# An antibody Fv against YafO, side chain by side chain

The starting design is an antibody Fv that sits across a mostly helical face of the mRNA interferase YafO. All structures and binding effects described here are computed, not measured.

Target: MTIEISINEDTRKDFIDDIFLRHPELEKSIIQDFYRYKVTGELPSYFGTDVAYTEPHAAIKAGLMHIHLKFPPDCFPENLPQSDRKCKMGDPEKDACLVYVQGELYENKYSILGILNPDAHAMARDKNIMSYLSRMAQKFRDEN

Starting design: VH: QVQLQESGPGLVKPSQTLSLTCSFSGFSVITVYYADGWIRQPSGKGLEWLAYILSSGRKVYNPSLKSRLTISKDTSKNQVSLKITSVTAADTAVYFCARETVIPLKYWGQGTLVTVSS VL: DIQMTQSTSSLSASVGDRVTITCRASQRIDYSLAWYQQKPGKAVKLLIYYAKELLSGVPSRFSGSGSGTDYTLTISSLQQEDFATYFCQQDKGYLWTFGQGTKLEIK

In silico complex, binder last:
């Protein structure tokens, strides 16, 4: 079954387009590297730990996931296990993550909801941001 | 059936503008990322990338040729076009269009020969 | 910009031979490498993407390997239809960059 990736059109303006303007190389690389990672398991050098959000409740229910990111040419050390590849909270400019959700009925489908930066940890504690992303993730899973 | 088809003038005189069009058919609308571009190959030579246009509309050009190139997209006709200004004999080549999705350059046209000659 | 080098422009080989074609990137490309086959007068055909993923319908005698900057295409037992030119291409950078090509000729 072929993996299908979409960028969420509701969240794109607020959480993706500005990142692509600041980092135009990511517009090409993030979609292809996410696809390769999910298909092959090969870890791109700038992808870090890939985990579910544990709060708020709506994010847990919606299955909202995130991958810690470095912005190329920055990368995680090659020999660092994925589970240890984490962004530092003390450097907001280098604190980034990719937010996504997997389909419920169609496990081959993924929606990319945002790239959080700067200070991705602080954004993940913002109830307005997380409520919105969780609703859009839930909408995707209700349909997929 | 997915198809890419190049259309070009065959023969162009030096100093004129070379115009090429690629028509796309049979693709699913579901593709979230794609880049459509042009690659050329002079007789007996390697492949030289010229330009591509992303599904977002962002255009990327080969820096060594950028001043002479214009890529454009007509979404209603499913066509991508390339213009090369001020052509010389060095621009004689087979011109290919190609599409990249999440799989790099999976789809290629058959190529169209363009000869620059007086 | 990322440059791709295929140091060998031409190889001669016989049917049944094991053939290896190499490609080097000027910087790390994290498996973002594809291999293409082109026969004279024919369209370019993708064989391998992401360095080692075989495209559906491509014979299993083709394989890709490598990491970082150094990549190889291997044909385990050369067939008559495999005489062609082979190009590597990186897709990590913002530009599409091809190697110079390696022509595989019958001995």
């Amino acid at each position: 079954m072929t993996i299908e990736i979409s960028i969420n059109e509701d969240t794109r303006k607020d959480f993706i387009d500005d990142i692509f303007l600041r980092h135009p190389e990511l517009e090409k690389s993030i979609i292809q590297d996410f696809y390769r990672y999910k298909v092959t398991g090969e870890l791109p050098s700038y992808f870090g730990t890939d985990v579910a959000y544990t709060e708020p409740h709506a994010a847990i229910k919606a299955g909202l996931m995130h991958i810690h990111l470095k912005f190329p040419p920055d990368c995680f050390p090659e020999n660092l296990p994925q589970s240890d590849r984490k962004c530092k909270m003390g450097d907001p400019e280098k604190d980034a993550c990719l937010v996504y959700v997997q389909g419920e009925l169609y496990e081959n489908k993924y929606s990319i909801l945002g790239i959080l930066n700067p200070d991705a940890h602080a954004m993940a504690r913002d109830k307005n941001i997380m409520s919105y992303l969780s609703r859009m993730a839930q909408k995707f899973r209700d349909e997929n | 059936q997915v198809q890419l088809q190049e259309s070009g003038p065959g023969l162009v005189k030096p100093s004129q503008t070379l115009s090429l069009t690629c028509s796309f058919s049979g693709f699913s609308v579901i593709t979230v990322y794609y880049a459509d571009g042009w690659i050329r190959q002079p007789s007996g030579k390697g492949l030289e990338w010229l330009a591509y246009i992303l599904s977002s509309g962002r255009k990327v050009y080969n820096p060594s040729l950028k001043s002479r190139l214009t890529i454009s997209k007509d979404t209603s006709k499913n066509q991508v076009s390339l213009k090369i200004t001020s052509v010389t004999a060095a621009d004689t080549a087979v011109y290919f269009c190609a599409r990249e999705t999440v799989i790099p350059l999976k789809y290629w046209g058959q190529g169209t020969l363009v000869t620059v000659s007086s | 910009d990322i440059q791709m080098t295929q140091s060998t422009s031409s190889l001669s080989a016989s049917v049944g031979d094991r053939v290896t074609i190499t490609c080097r990137a000027s910087q790390r490309i994290d498996y973002s490498l594809a291999w293409y086959q082109q026969k004279p007068g024919k369209a370019v055909k993708l064989l391998i993407y992401y360095a080692k993923e075989l495209l559906s319908g491509v014979p299993s005698r083709f394989s890709g390997s490598g990491s970082g900057t150094d990549y190889t295409l291997t044909i385990s037992s050369l067939q008559q239809e495999d005489f062609a030119t082979y190009f590597c291409q990186q897709d990590k950078g913002y530009l599409w960059t091809f190697g110079q090509g390696t022509k595989l000729e019958i001995k």

Binder residues carry H: or L: for the heavy or light chain, and target residues have no prefix. Numbering runs sequentially along each chain.

CDR-H2 lies over Pro24 and Glu27. In the middle, H:Glu100 and L:Asp91 each form a salt bridge with Lys28 and a hydrogen bond with Gln32. Farther along, CDR-L2 covers Tyr35, Arg36 and Thr40. Each variant is made from the working design, the best so far, and compared with it.

## The flanks at Glu27 and Tyr35

The first variant changes H:Leu54 to Tyr and H:Arg58 to Gly. The leucine rests on Glu27, while the arginine pairs with that glutamate and touches Pro24. Predicted binding is much weaker, with no reliable pose. Crowding at H:54 or the missing side chain at H:58 could be responsible.

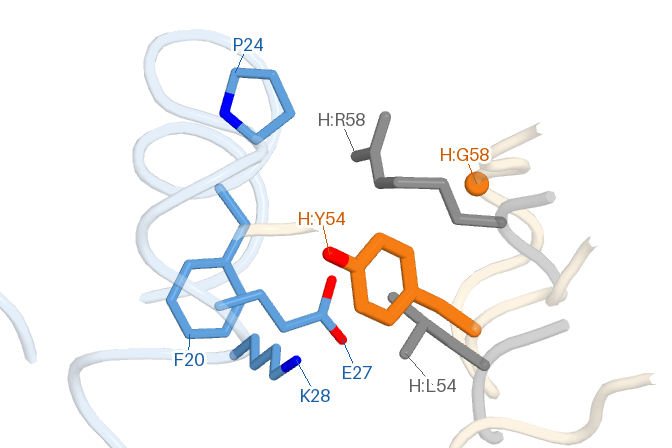
H:Leu54 to Tyr and H:Arg58 to Gly near Pro24 and Glu27, with old side chains gray, new ones orange and target residues blue. The close-ups each come from a single predicted structure, whose polar contacts are dashed; the text goes by what most predictions agree on, which may be fewer bonds.

Next come H:Val102 to Ile, against Tyr35, and L:Lys52 to Asn, at a salt bridge with Glu42. This variant is expected to bind far more weakly. Its placement is uncertain, and added bulk cannot be separated from lost charge.

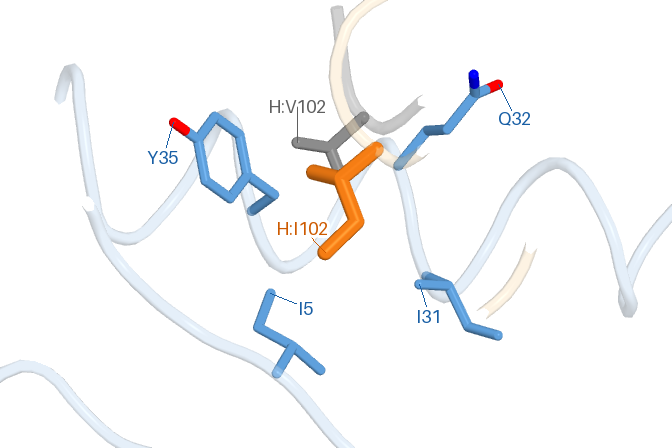
H:Val102 to Ile near Ile5 and Tyr35.

## CDR-L1 and the central aromatics

L:Asp30 to Gln alters a residue with a backbone hydrogen bond to Arg36. With it come H:Ile103 to Val, L:Ser32 to Tyr and L:Trp96 to Tyr, at residues that graze Tyr35, Asp33 and Lys28, respectively. Predicted binding is about the same. The new tyrosines engage Asp33 and Lys28, but L:Tyr50 and L:Asp91 lose their hydrogen bonds to Gln32, so gains may cancel losses.

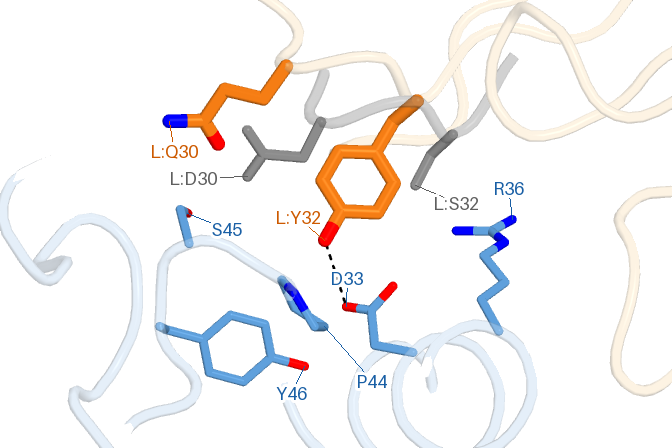
L:Ser32 to Tyr and L:Asp30 to Gln near Asp33, Arg36 and Ser45.

Another variant changes H:Tyr33 to Phe, against Lys28, Ile31 and Gln32, and L:Arg28 to Gly, at a salt bridge with Glu78. It also takes H:Tyr52 to His and L:Tyr31 to His, the former brushing Lys28 and the latter Arg36 and Glu42. Modelled affinity holds level. Phenylalanine preserves the packing, and L:His31 bonds to Glu42 as L:Lys52 lets go. The outlying salt bridges appear replaceable.

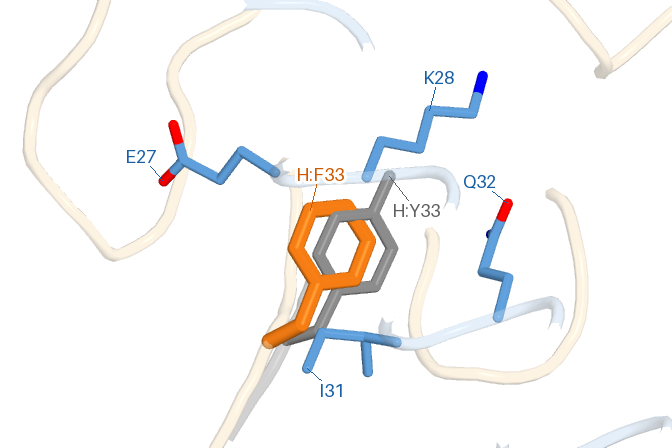
H:Tyr33 to Phe near Lys28, Ile31 and Gln32.

H:Tyr33 to Glu and L:Tyr31 to Glu revisit two of those sites, joined by L:Tyr50 to Thr and L:Glu53 to Ser. L:Tyr50 bonds to the Gln32 backbone and lies against Tyr35 and Arg36, while L:Glu53 touches Thr40. The result is predicted to bind much more weakly and finds no convincing pose, plausibly because so much aromatic surface disappears.

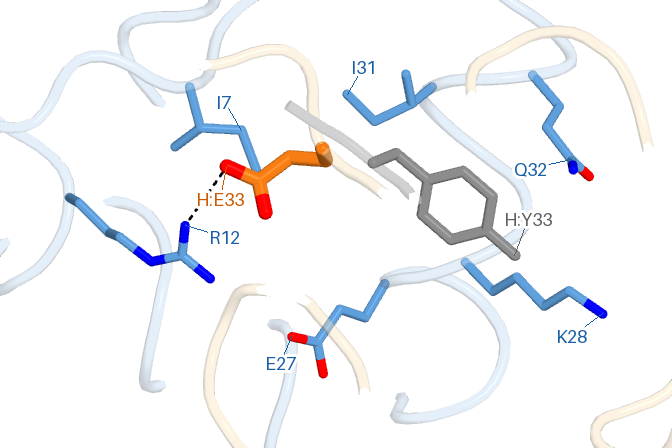
H:Tyr33 to Glu near Glu27, Lys28 and Ile31.

L:Asp30 to Gln, beside Arg36, returns with L:Glu53 to His, on Thr40. Computed binding is essentially unchanged. Histidine keeps the Thr40 contact, and glutamine adds hydrogen bonds to Leu43 and Ser45, which may gain little over bonds to water.

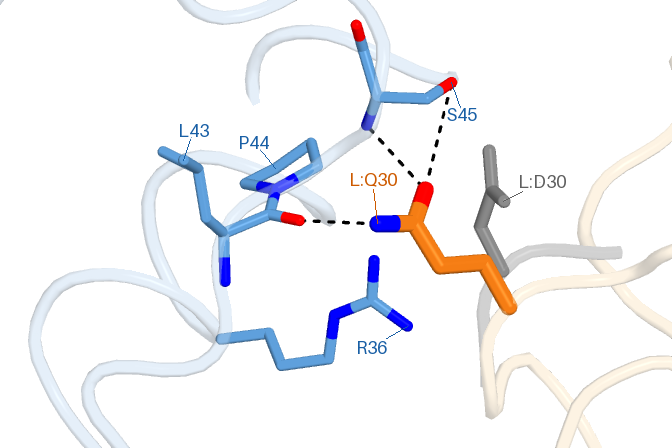
L:Asp30 to Gln near Arg36, Leu43 and Ser45.

## Around Glu27, Lys28 and Gln32

H:Ser56 to Arg and L:Tyr50 to Ile replace hydrogen-bond partners of Glu27 and the Gln32 backbone. The Fv is predicted to bind more weakly. Arginine forms salt bridges with Asp17 and Glu27 but approaches the positive Arg12, while isoleucine packs without bonding to Gln32. Either drawback might outweigh the new bridges.

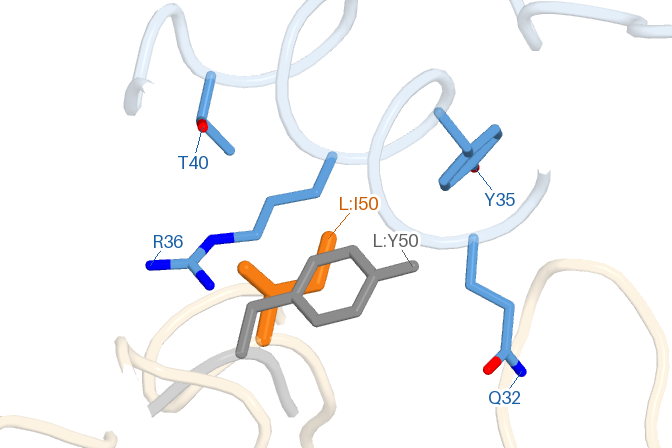
L:Tyr50 to Ile near Gln32, Tyr35 and Arg36.

Still built on the starting design, the next variant changes H:Arg58 to Tyr and L:Asp91 to Asn, at the salt bridges with Glu27 and Lys28. It adds H:Val29 to Asn and H:Ala35 to Ile, where neither old residue has a lasting contact. It is predicted to bind more tightly and becomes the working design.

H:Tyr58 rests on Pro24, H:Ile35 reaches Lys28, and L:Asn91 hydrogen-bonds to Lys28 and Gln32. Aromatic rings suit proline, and isoleucine suits lysine's hydrocarbon stem, so better packing may repay the lost bridges. No single mutation can take the credit.

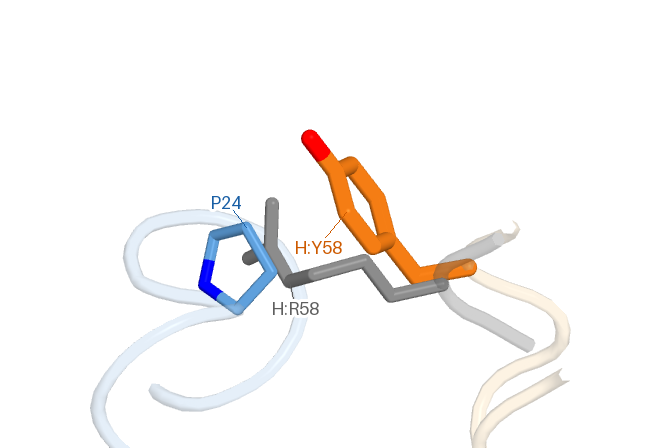
H:Arg58 to Tyr beside Pro24, with the old binder laid onto the new pose.

H:Leu54 now spans Pro24, Glu27 and Lys28, H:Thr101 has a backbone bond to Gln32, L:Tyr31 touches Glu42, and L:Tyr94 covers Glu25 and Lys28. A variant changes H:Leu54 to Val, H:Thr101 to Leu, L:Tyr31 to Asp and L:Tyr94 to Glu. Predicted affinity falls sharply, leaving no dependable pose. Putting acids beside target glutamates is a likely contributor.

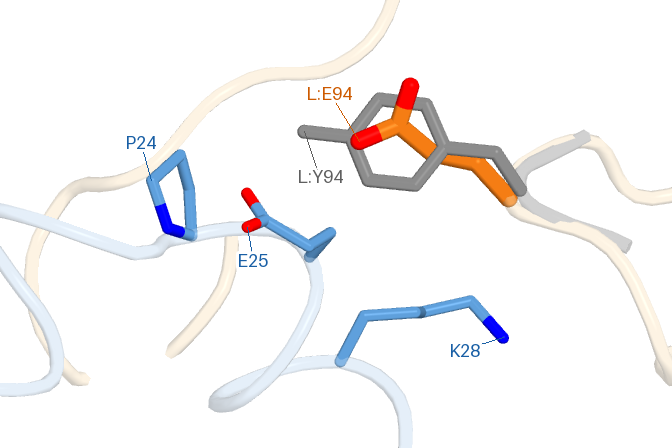
L:Tyr94 to Glu near Glu25 and Lys28, laid onto the earlier pose.

## CDR-H1 and CDR-H2

H:Thr31 to Leu replaces a residue that bonds to the Ile7 backbone and touches Glu9, while L:Trp96 to Tyr replaces one skimming Lys28. Weaker binding is predicted. Tyrosine settles against Lys28, but leucine disengages and L:Asn91 loses its Gln32 bond. Those missing hydrogen bonds may contribute.

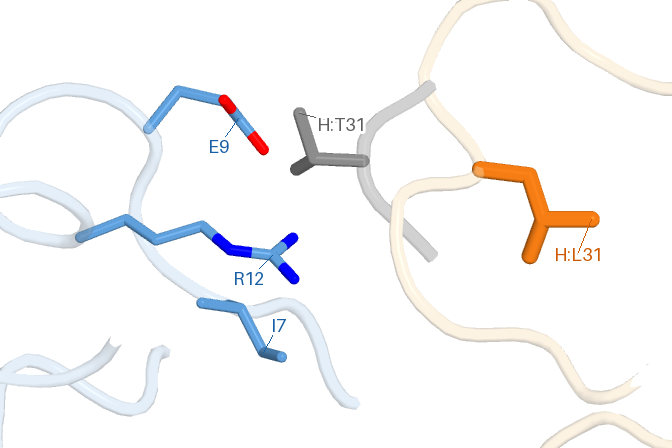
H:Thr31 to Leu near Ile7 and Glu9.

H:Thr31 to Val, at that same edge, is paired with H:Tyr52 to Val, whose ring lies on Lys28. The pair is modelled to bind far more weakly, without a trustworthy placement. Removing the ring may leave a gap beside the lysine.

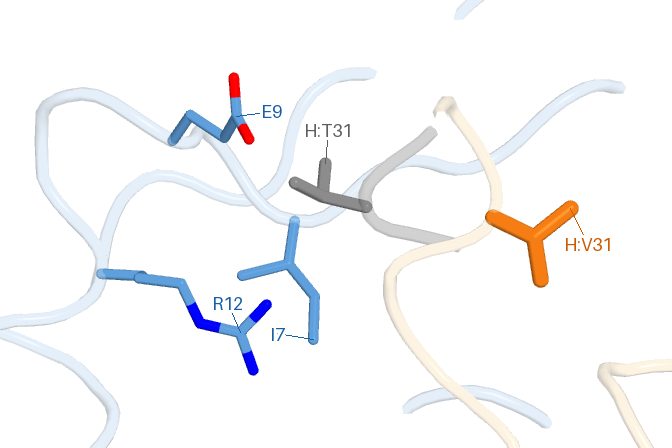
H:Thr31 to Val near Ile7 and Glu9, laid onto the earlier pose.

H:Tyr33 to Phe and H:Ser56 to Asp alter hydrogen-bond partners of Glu27, while H:Tyr52 to Asn and H:Leu54 to Ile alter the packing around Lys28. Expected binding is much weaker, and no clear pose emerges. Phenylalanine is tolerated in an earlier background, so suspicion falls more on aspartate repelling Glu27 or on disturbed packing.

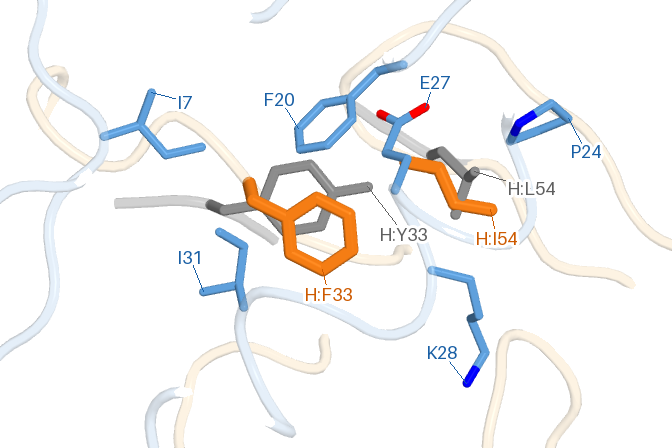
H:Tyr33 to Phe and H:Leu54 to Ile near Glu27 and Lys28, laid onto the earlier pose.

## The light-chain tyrosines

L:Tyr50 to Asn replaces the ring spanning Gln32, Tyr35 and Arg36, and L:Glu53 to Ser shortens a residue just reaching Thr40. This variant is predicted to bind more weakly. Of those contacts only Arg36 survives, suggesting that asparagine is too short to do the tyrosine's job.

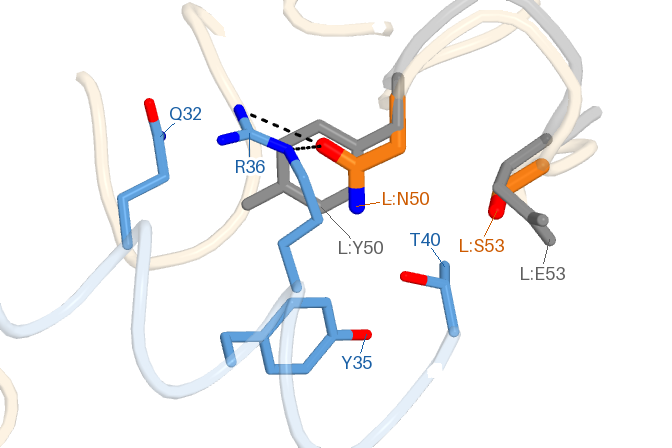
L:Tyr50 to Asn and L:Glu53 to Ser near Tyr35, Arg36 and Thr40.

With H:Ser56 to Gly, at Glu27, and L:Tyr94 to Leu, over Glu25 and Lys28, computed binding weakens. Leucine keeps both neighbours and glycine keeps the backbone bond, so the lost hydroxyl bond to Glu27 is a plausible cause, as is a floppier loop.

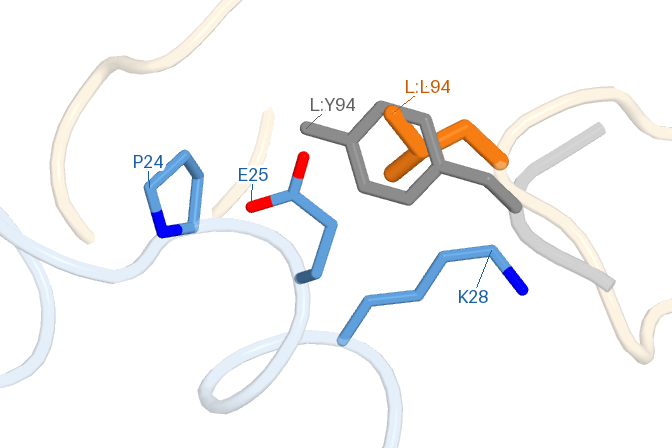
L:Tyr94 to Leu near Pro24, Glu25 and Lys28.

## The heavy chain, from rim to centre

H:Val32 to Ala and H:Lys106 to Glu change residues with no persistent target contact. The variant is predicted to bind more tightly, and both mutations are kept. Neither new residue engages YafO, but H:Glu100 regains its Lys28 salt bridge and H:Tyr33 shifts toward Gln32 and the Lys28 backbone. The effect is probably indirect.

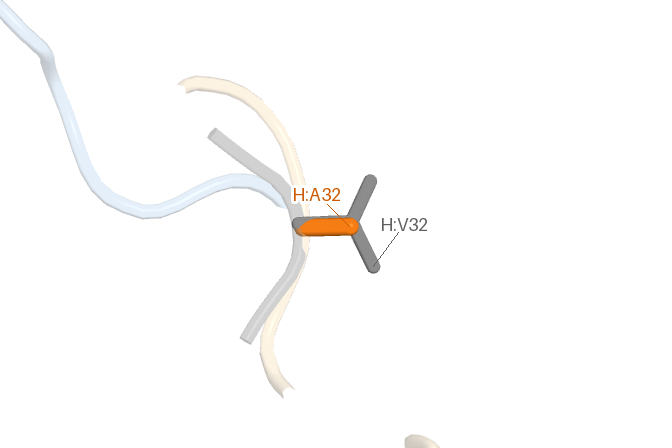
H:Val32 to Ala, with no target residue close enough to draw.

Next are H:Thr31 to Asn, where threonine now only brushes Ser6, Ile7 and Glu9, and H:Ser55 to Met, at a backbone bond to Glu27. Predicted binding tightens, making this the working design. Methionine keeps that bond and asparagine makes no stable contact, so the contacts do not explain the gain.

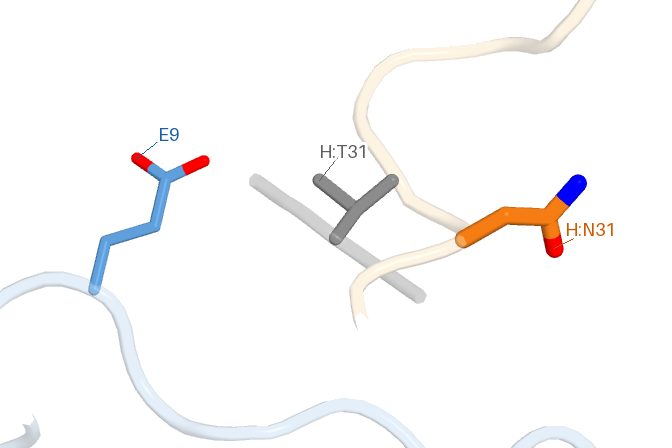
H:Thr31 to Asn near Glu9.

H:Ser56 to Asn changes the serine bonded to Glu27, and H:Glu100 to Leu replaces the acid holding Lys28 and Gln32. The Fv is expected to bind much more weakly and cannot be placed with confidence. Leucine's inability to make those polar bonds is a likely reason, though asparagine may also fit poorly.

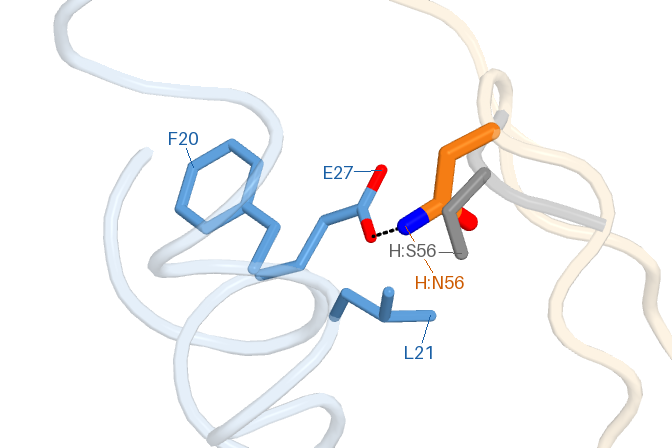
H:Ser56 to Asn near Phe20, Leu21 and Glu27.

## The whole interface

The best design overall is: VH: QVQLQESGPGLVKPSQTLSLTCSFSGFSNINAYYIDGWIRQPSGKGLEWLAYILMSGYKVYNPSLKSRLTISKDTSKNQVSLKITSVTAADTAVYFCARETVIPLEYWGQGTLVTVSS VL: DIQMTQSTSSLSASVGDRVTITCRASQRIDYSLAWYQQKPGKAVKLLIYYAKELLSGVPSRFSGSGSGTDYTLTISSLQQEDFATYFCQQNKGYLWTFGQGTKLEIK

It carries H:Val29 to Asn, H:Thr31 to Asn, H:Val32 to Ala, H:Ala35 to Ile, H:Ser55 to Met, H:Arg58 to Tyr, H:Lys106 to Glu and L:Asp91 to Asn. It is predicted to bind far more tightly than the starting design, with a confidently modelled interface.

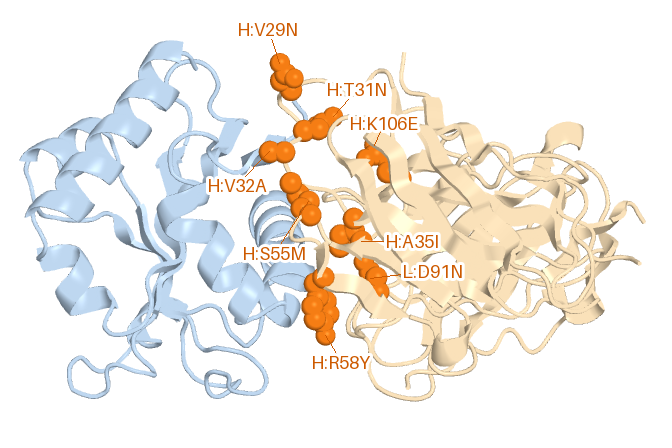
The final complex, with YafO pale blue, the binder pale orange and mutated side chains as orange spheres.

The predictions favor a binder that grips the helical stretch from Pro24 to Arg36, although grouped mutations make each position's role an inference. Pro24 and Lys28 suit aromatic and aliphatic cover, supplied by H:Ile35, H:Tyr52, H:Leu54, H:Tyr58 and L:Tyr94. Ile31 suits a ring at H:33, and Tyr35 suits the branched side chains at H:102 and H:103.

The favored polar anchors are a small hydroxyl at H:56 for Glu27, an acid at H:100 for Lys28 and Gln32, and a tyrosine at L:50 that reaches the Gln32 backbone while covering Tyr35 and Arg36. Extra hydrogen bonds at the rim bring little predicted benefit. The predictions argue against shrinking the central aromatics, replacing those polar anchors, or placing like charges beside Arg12, Glu25, Glu27 or Glu42.